An arginine on a helix, just past a short glycine-isoleucine-proline loop, marked the site on the target, a tRNA adenosine deaminase-associated protein from Micromonosporaceae. The binder was a nanobody (VHH). Every structure and every effect on binding described here was computed, and none was measured.

Target sequence, possibly a single domain of the protein: MSYFAAAVVRDAGGWTAAEVNLRGVTDVDEVADRLRDVEPDADLSLLFVEADDAYLVILRLDEGEDLRVFGSDSAYAEESRLGALLVGDLKGSVTGFDDTEEPRPGTGTADDDSEQPAVDPEADPVGDADILADLGIPAQRLLRLCAHEGMLPADVTSEVCQVLGCADEVEELRGI

Starting nanobody: EVQLVESGGGLVQAGGSLRLSCVASGITISNDALAWYRQPPGNERDWVATIDGDDTFYADSVKGRFTVSRDNAKNTLYLQMNSLEPEDTATYYCWDYDNKIWGQGTLVTVSS

This is the structural model for those sequences.
């Protein structure tokens, strides 16, 4: 299982992006340490881990603290050691869609059957789906992006970074 | 030509109100997820509000004072801004998540 890990960090001077090496990490706290080390004075640090064109994990630190984690699909934990490390202990994502609502019997959000969402209902997002809500990507939107048919993890990262204003910085890391 | 054009900005006293408009041309925004962002002078762009279907979302700093809405017949996104504060001074941009385009911005200045 291969991955690409990019940090975007914000300080008084704006956004900076750096590739982060996750080789040898043994737990999520060590991943957080490496993210923090990109810019210790950052007021916001995000790490996007994109695995095998299939899985996205977002880690967030606020002022180097308060680690938050979101994974696009819990299946990543079963397919790699890094996946198990990042998302293996996370619980299913509950968001602006109140998970305490009854199963939508018979409706399935299908009031207009011609407009099926391009969302994979088999996706099992985990962790904090509100991880980007204060940045303009409410949980509902993040979940749709991650489950949208034809969207790769890199596409989701790009869209997030476009609204944050740091997309060019991340694209430079990819060498494009 | 595909574009989003904001209007309605201007100078207003603290406590006042403004309504911003974002008119789309070359695309139809009726089913799109849309947002307002703002960039205070010398600062990064901050999220303000999002509308996605019937759902609306607001930054904590504007909740209860600002209302996002749309008029599909006019292909227009709105931001009603009430109880304006000097901290609301910024260039306001609209964003279309689905077409991935920004507007050009409209300046709002709130004086004390």
């Amino acid at each position: 299982m291969s991955y690409f890990a990019a940090a975007v960090v914000r300080d008084a001077g704006g956004w900076t992006a750096a590739e982060v090496n996750l080789r040898g990490v043994t737990d999520v706290d060590e991943v957080a340490d490496r993210l923090r080390d990109v810019e210790p004075d950052a007021d916001l640090s995000l790490l996007f881990v994109e695995a095998d064109d299939a899985y996205l994990v977002i880690l967030r630190l606020d002022e180097g603290e308060d680690l938050r984690v979101f994974g696009s699909d819990s299946a990543y934990a079963e397919e790699s050691r890094l996946g198990a490390l990042l998302v293996g202990d996370l619980k299913g994502s509950v968001t602006g869609f109140d998970d305490t609502e009854e199963p939508r019997p018979g409706t399935g959000t299908a009031d207009d059957d011609s407009e099926q969402p391009a969302v994979d209902p088999e996706a099992d997002p985990v962790g904090d789906a509100d991880i980007l809500a204060d940045l303009g990507i409410p949980a509902q939107r993040l979940l749709r992006l991650c489950a949208h048919e034809g969207m790769l993890p890199a596409d989701v990262t790009s869209e997030v970074c476009q609204v944050l204003g740091c997309a060019d910085e991340v694209e430079e890391l990819r060498g494009i | 030509e595909v574009q989003l054009v904001e209007s309605g900005g201007g100078l207003v006293q603290a406590g006042g109100s403004l309504r911003l408009s974002c008119v789309a041309s070359g695309i139809t925004i009726s089913n799109d997820a849309l947002a307002w962002y703002r960039q205070p002078p010398g600062n990064e762009r901050d999220w303000v509000a999002t509308i996605d279907g019937d759902d609306t979302f607001y930054a904590d700093s504007v909740k209860g004072r600002f209302t996002v809405s749309r008029d599909n017949a006019k292909n227009t996104l709105y931001l009603q801004m009430n109880s304006l504060e000097p901290e609301d001074t910024a260039t306001y941009y609209c964003w279309d998540y689905d077409n991935k385009i920004w507007g050009q911005g409209t300046l709002v200045t709130v004086s004390s």

Residues are numbered sequentially along each chain, not by an antibody convention. Each mutant was made from the parent, meaning the best design up to that point.

In the starting model, the nanobody's framework residue W47 lay against target D134, L135 and G136, while its Y37, W95, Y97 and W102 gathered around target V163. CDR2 met target P138, Q140 and R144, and D98 in CDR3 paired with that helical arginine, R141.

## Mutant 1: positions 31, 52 and 57

N31G in CDR1, with D52I and F57Y in CDR2, came out far ahead in the prediction. Position 31 had no stable target contact before or after. D52I exchanged a salt bridge to target R144 for glancing contacts with P138, Q140 and R141. Y57 kept an aromatic ring on target P138 and added a hydrogen bond to Q140. Elsewhere, binder E44 reached target W15, and binder Y97 came away from target R141. The gain could not be assigned to any one substitution, and all three passed into the new parent.

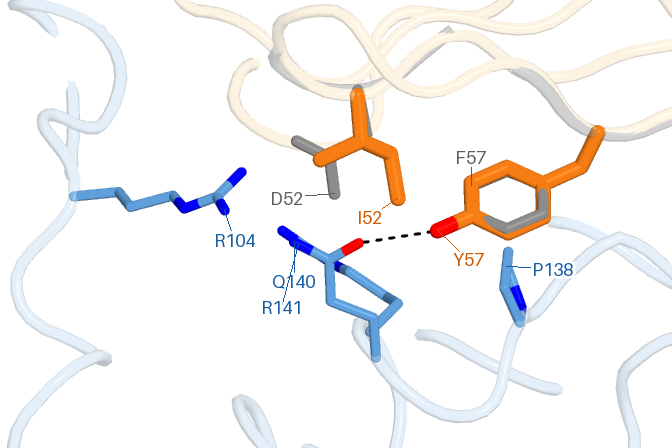
F57Y and D52I near target R104, P138, Q140 and R141, with the old binder laid onto the new pose; old side chains are gray, new ones orange and target residues blue. Only one of the repeated predictions is pictured each time, with dashes for its possible hydrogen bonds; the discussion ignores those that don't recur across predictions.

## Mutant 2: positions 33, 57 and 99

A33F in CDR1, Y57M in CDR2 and N99H in CDR3 were together strongly disfavored by the calculation. In the parent, A33 grazed target R141, Y57 engaged target P138 and Q140, and N99 had no lasting partner. The mutant could not be placed reliably, so crowding at 33 and loss of the ring at 57 were only possible explanations. The parent was kept.

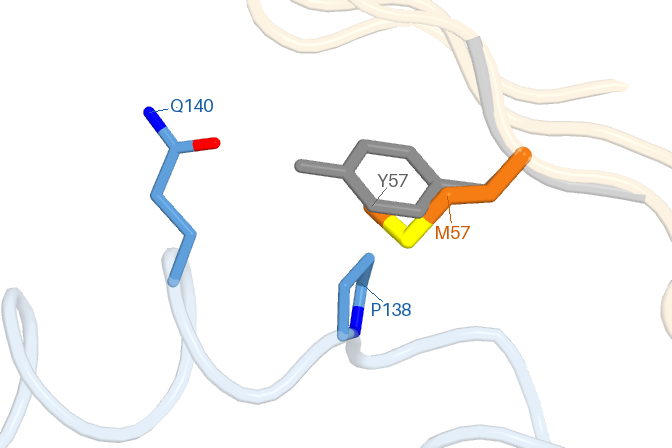
Y57M beside target P138 and Q140, with the mutant laid onto the parent's pose.

## Mutant 3: position 32

D32S in CDR1 was predicted to be tolerated, with essentially no change. Neither aspartate nor serine made a persistent target contact, which probably explained why removing the charge mattered so little. The substitution was not carried forward.

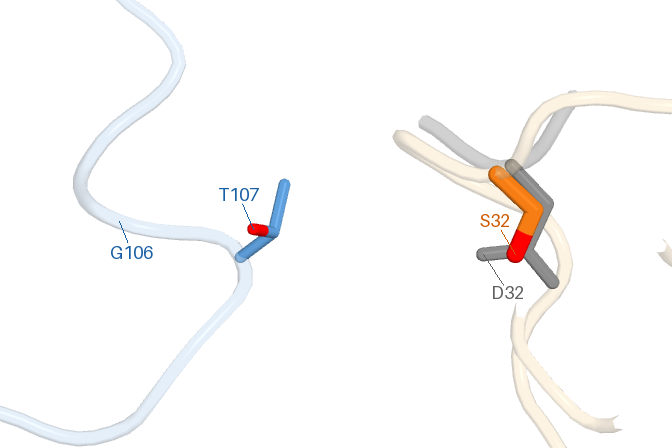
D32S, shown with target G106 and T107.

## Mutant 4: positions 57, 97 and 98

Combining Y57G with the CDR3 substitutions Y97F and D98S was computed to be highly unfavorable. This removed the ring that rested on target P138, the hydroxyl that bonded to the backbone of target G136, and the carboxylate that paired with target R141. No dependable model of the complex emerged to distinguish these losses, and the parent stayed.

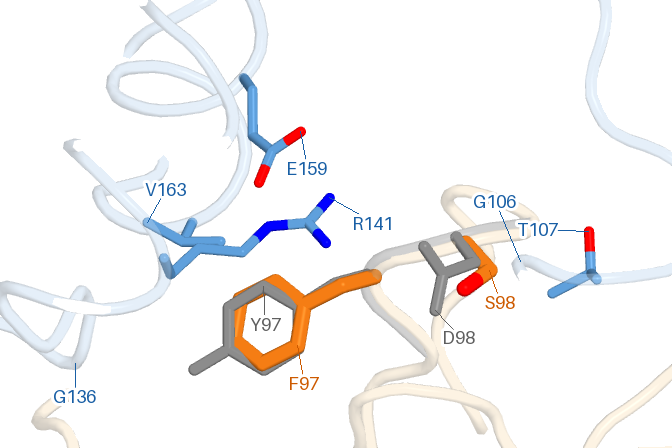
Y97F and D98S laid onto the parent's pose, among target G106, T107, G136, R141, E159 and V163.

## Mutant 5: position 57

Y57D alone was predicted to be severely damaging and was dropped. Tyrosine had covered target P138 and hydrogen-bonded to Q140, whereas the aspartate mutant had no trustworthy placement. A short, charged side chain was probably a poor replacement for an aromatic face against the nonpolar proline ring.

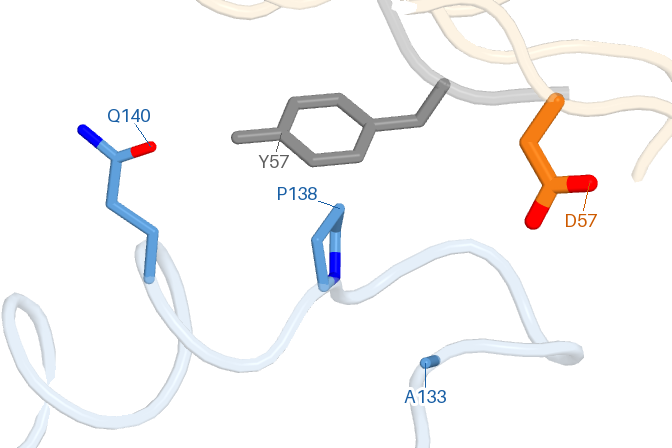
Y57D with target A133, P138 and Q140.

## Mutant 6: position 33

A33D in CDR1 was favored by the calculation. Where alanine had only brushed target R141, aspartate formed salt bridges with R141 and R144. These arginines lay about one helical turn apart, a spacing that lets one carboxylate reach both. Binder Y97 also regained its contact with target R141, and binder K100 formed a salt bridge with target E159. This mutant became the parent.

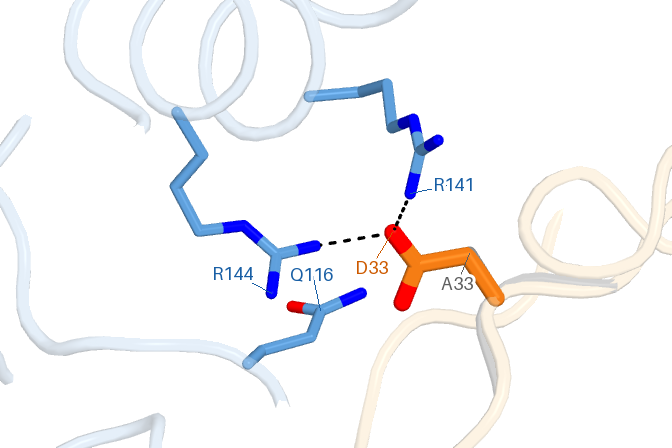
A33D near target Q116, R141 and R144, with the old binder laid onto the new pose.

## Mutant 7: position 33

D33G came out far behind in the prediction. Glycine gave up the salt bridges to target R141 and R144 and made no stable contact in return. In CDR2, T50 also lost its contact with target P138, and I52 its contact with target Q140. The result supported the value of an acid facing the arginines, and D33 was retained.

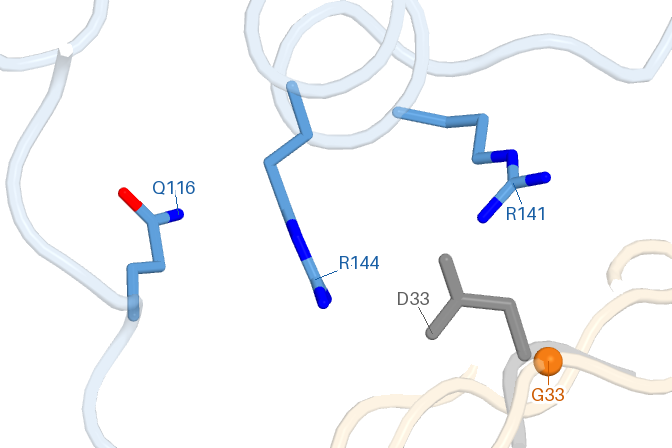
D33G with target Q116, R141 and R144.

## Mutant 8: position 97

The calculation strongly disfavored Y97V in CDR3. The parent's tyrosine had leaned against target R141 and hydrogen-bonded to the backbone of G136. Valine, short and branched, presumably could not span the same space, although the mutant's position on the target was too uncertain to confirm this. The parent was unchanged.

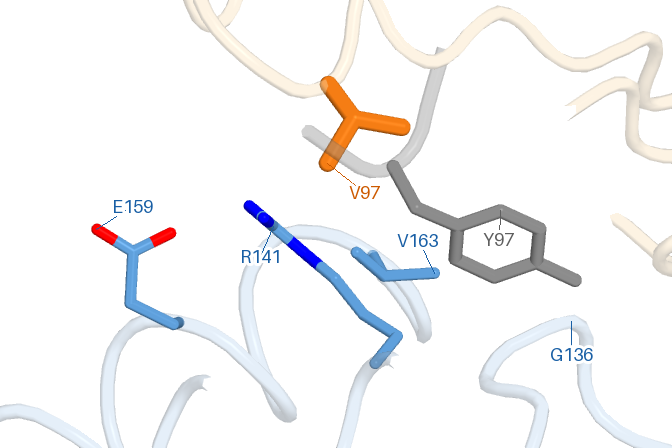
Y97V among target G136, R141, E159 and V163.

## Mutant 9: positions 33, 57 and 100

D33M, Y57H and the CDR3 substitution K100R were jointly predicted to be very damaging, and none was kept. Methionine removed the charge facing target R141 and R144, and histidine offered target P138 a smaller, more polar ring. Arginine preserved the positive charge that had paired with target E159, but without a reliable model its own effect remained unknown.

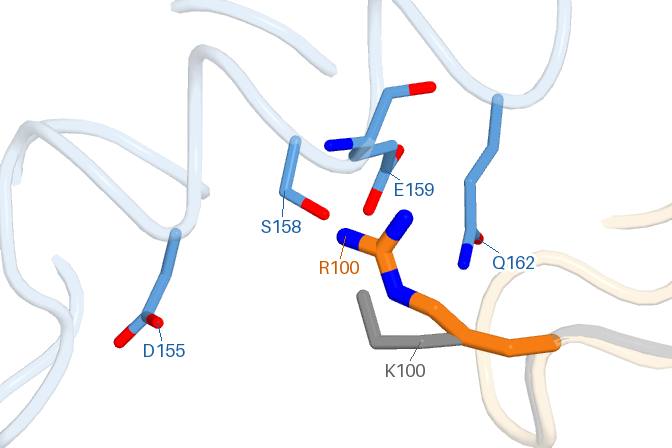
K100R laid onto the parent's pose, near target D155, S158, E159 and Q162.

## Mutant 10: positions 31, 52 and 98

The mutant carrying G31Y, I52Y and D98E fell far behind the parent in the prediction and was set aside. Y31, like glycine, had no regular target partner. Y52 still lay against target Q140 and added packing and a hydrogen bond with R144, while E98 preserved the salt bridge to target R141. Binder T50 lost its contact with target P138, but the contacts did not readily explain so large a decline.

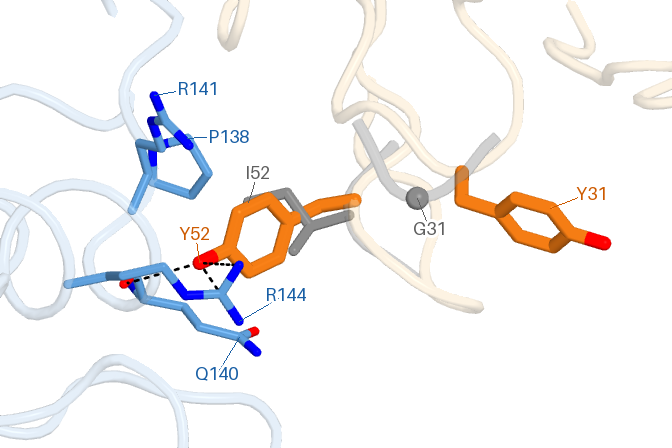
I52Y and G31Y, shown with target P138, Q140, R141 and R144.

## Mutant 11: positions 33, 52 and 57

Together, D33N, I52Y and Y57F were computed to be strongly unfavorable. Asparagine lacked the charge that had paired with target R141 and R144, tyrosine added bulk where I52 had met target Q140, and phenylalanine lacked the hydroxyl that had bonded to Q140. The lost charge was a plausible cause, but it was not isolated and the mutant found no convincing placement. The parent remained.

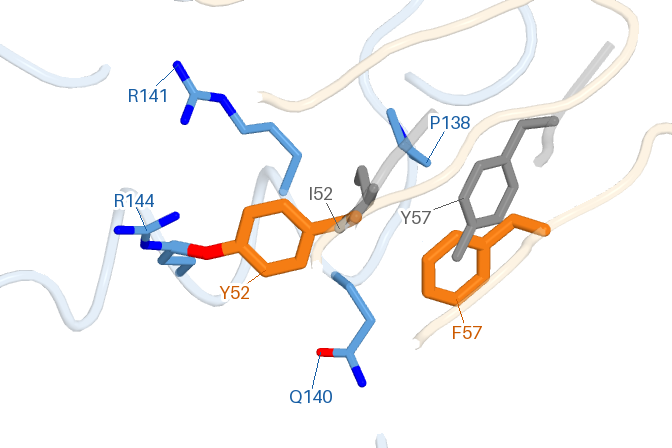
I52Y and Y57F near target P138, Q140, R141 and R144.

## Mutant 12: positions 55, 57 and 98

D55N and Y57N in CDR2, combined with D98G, were heavily disfavored by the calculation. N55 turned a marginal contact with target Q140 into a hydrogen bond, while N57 stayed on target P138 but no longer bonded to Q140. G98 merely skimmed target R141 in place of a salt bridge, and the bridge from binder K100 to target E159 also disappeared. The new hydrogen bond apparently could not offset the lost ring and ion pairs. None of the substitutions was adopted.

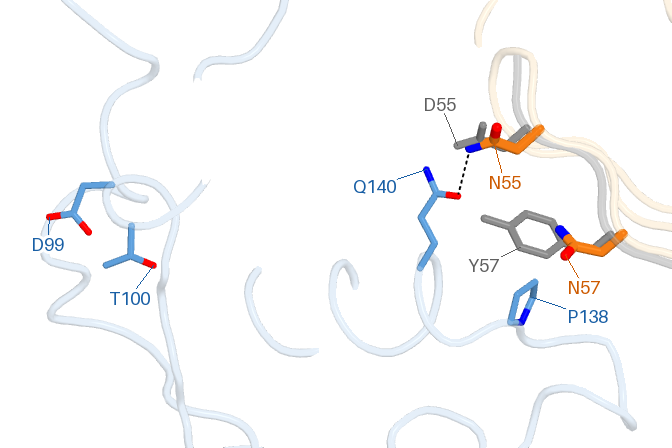
Y57N and D55N with target D99, T100, P138 and Q140.

## Mutant 13: position 97

Y97S was predicted to be highly damaging. A backbone hydrogen bond with target R141 replaced the tyrosine's packing on that residue and its bond to G136. Binder I52 also shifted from target Q140 to P138. As with valine, a small side chain seemed unable to stand in for the ring, so the parent was kept.

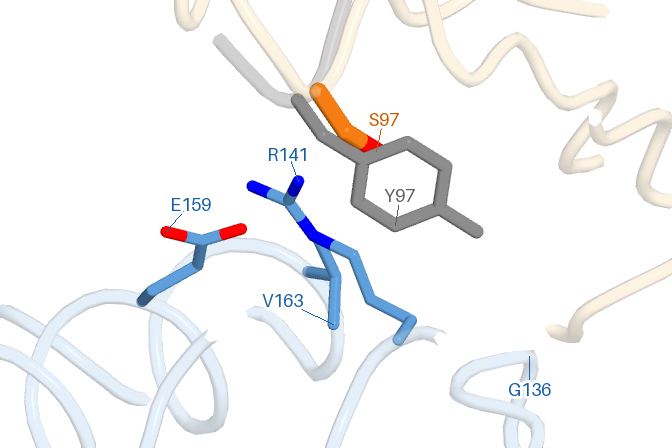
Y97S among target G136, R141, E159 and V163.

## Mutant 14: position 97

Y97F came out ahead in the prediction. Phenylalanine gave up the hydrogen bond to target G136, kept the contact with R141, and settled against I137 and E159 as well. Binder T50 now bonded to the backbone of target G136, and binder I52 gained contact with target P138. Taken with the valine and serine mutants, this suggested that the ring was the useful part of tyrosine and could pack more fully without the hydroxyl. F97 entered the parent. Its earlier appearance in mutant 4 showed how a combination could conceal a useful substitution.

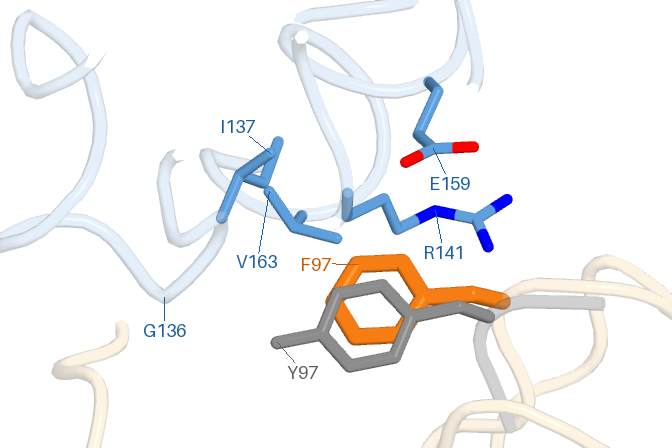
Y97F among target G136, I137, R141, E159 and V163.

## Mutant 15: positions 52, 57 and 97

I52L, Y57E and the reversion F97Y were computed to be very unfavorable as a set, and were discarded. L52 met target P138 and Q140 as isoleucine had. E57 stayed on target P138 but lost the hydrogen bond to Q140. Y97 recovered its bond to target G136 and touched R141 and V163, but no longer I137 or E159, while binder T50 lost its hold on target G136 and P138. Earlier single substitutions made both the acid at 57 and the reversion likely contributors.

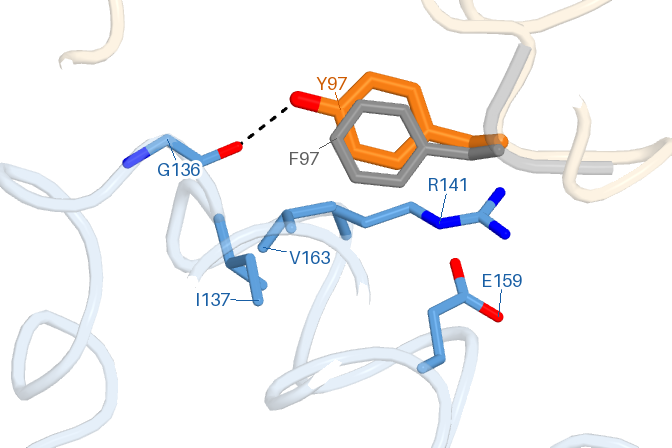
F97Y among target G136, I137, R141, E159 and V163.

## Mutant 16: position 95

W95I in CDR3 was strongly disfavored by the calculation. Tryptophan had spread across target Q162 and V163, whereas isoleucine only just reached V163. Binder F97 moved onto target V163 and away from I137 and E159. The broad indole therefore seemed both to cover this helix and to help position the neighboring ring. W95 was retained.

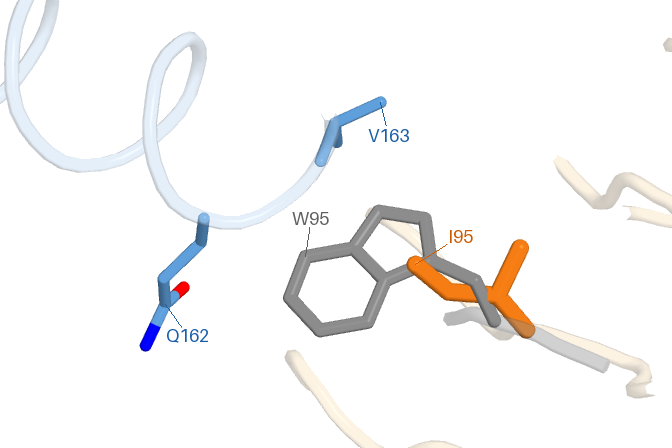
W95I beside target Q162 and V163.

## Mutant 17: position 57

Y57F came out about level with the parent in the prediction. Phenylalanine still rested on target P138 but made no hydrogen bond to Q140, suggesting that the ring mattered more than the hydroxyl. This also hinted that the gain in mutant 1 owed more to its other substitutions, although the background had since changed. The parent kept Y57.

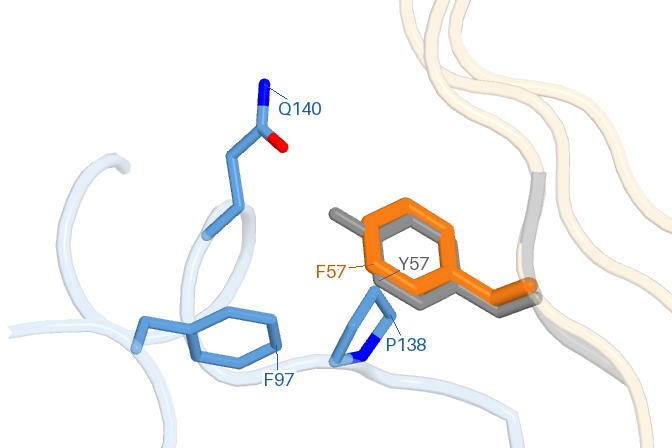
Y57F with the target's own F97, P138 and Q140.

## The resulting design

The best design overall was mutant 14, which carried N31G, A33D, D52I, F57Y and Y97F. It came out far ahead of the starting nanobody in the prediction, and its interface was modelled with confidence.

Final nanobody: EVQLVESGGGLVQAGGSLRLSCVASGITISGDDLAWYRQPPGNERDWVATIIGDDTYYADSVKGRFTVSRDNAKNTLYLQMNSLEPEDTATYYCWDFDNKIWGQGTLVTVSS

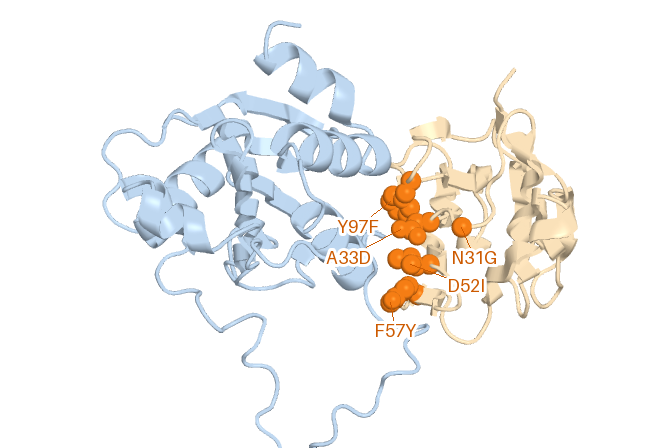
The whole final complex, with the target pale blue, the binder pale orange and the side chains that differ from the start as orange spheres.

## What the predictions favored

The predictions favored acids facing the target's arginines, with binder D33 bridging target R141 and R144 and binder D98 also pairing with R141. Single substitutions supported D33, whereas D98 was changed only in combinations. Around these charges, the calculation favored aromatic side chains: phenylalanine at 97 against target I137, R141 and E159, tryptophan at 95 over target Q162 and V163, and either tyrosine or phenylalanine at 57 on target P138.

Binder T50 and I52 covered the target's G136 to Q140 stretch, although the benefit of I52 was never isolated. In the framework, Y37 and W47 met the region of target L135, Y37 and W102 lay against target V163, and E44 touched target W15. Neither T50 nor these framework residues was varied.

The substitutions to avoid, according to the predictions, were small side chains at 97, isoleucine at 95, aspartate at 57 and glycine at 33. More broadly, every mutant that removed the acid at 33, or put anything other than tyrosine or phenylalanine at 57, was computed to be strongly unfavorable, though most of these carried other substitutions too.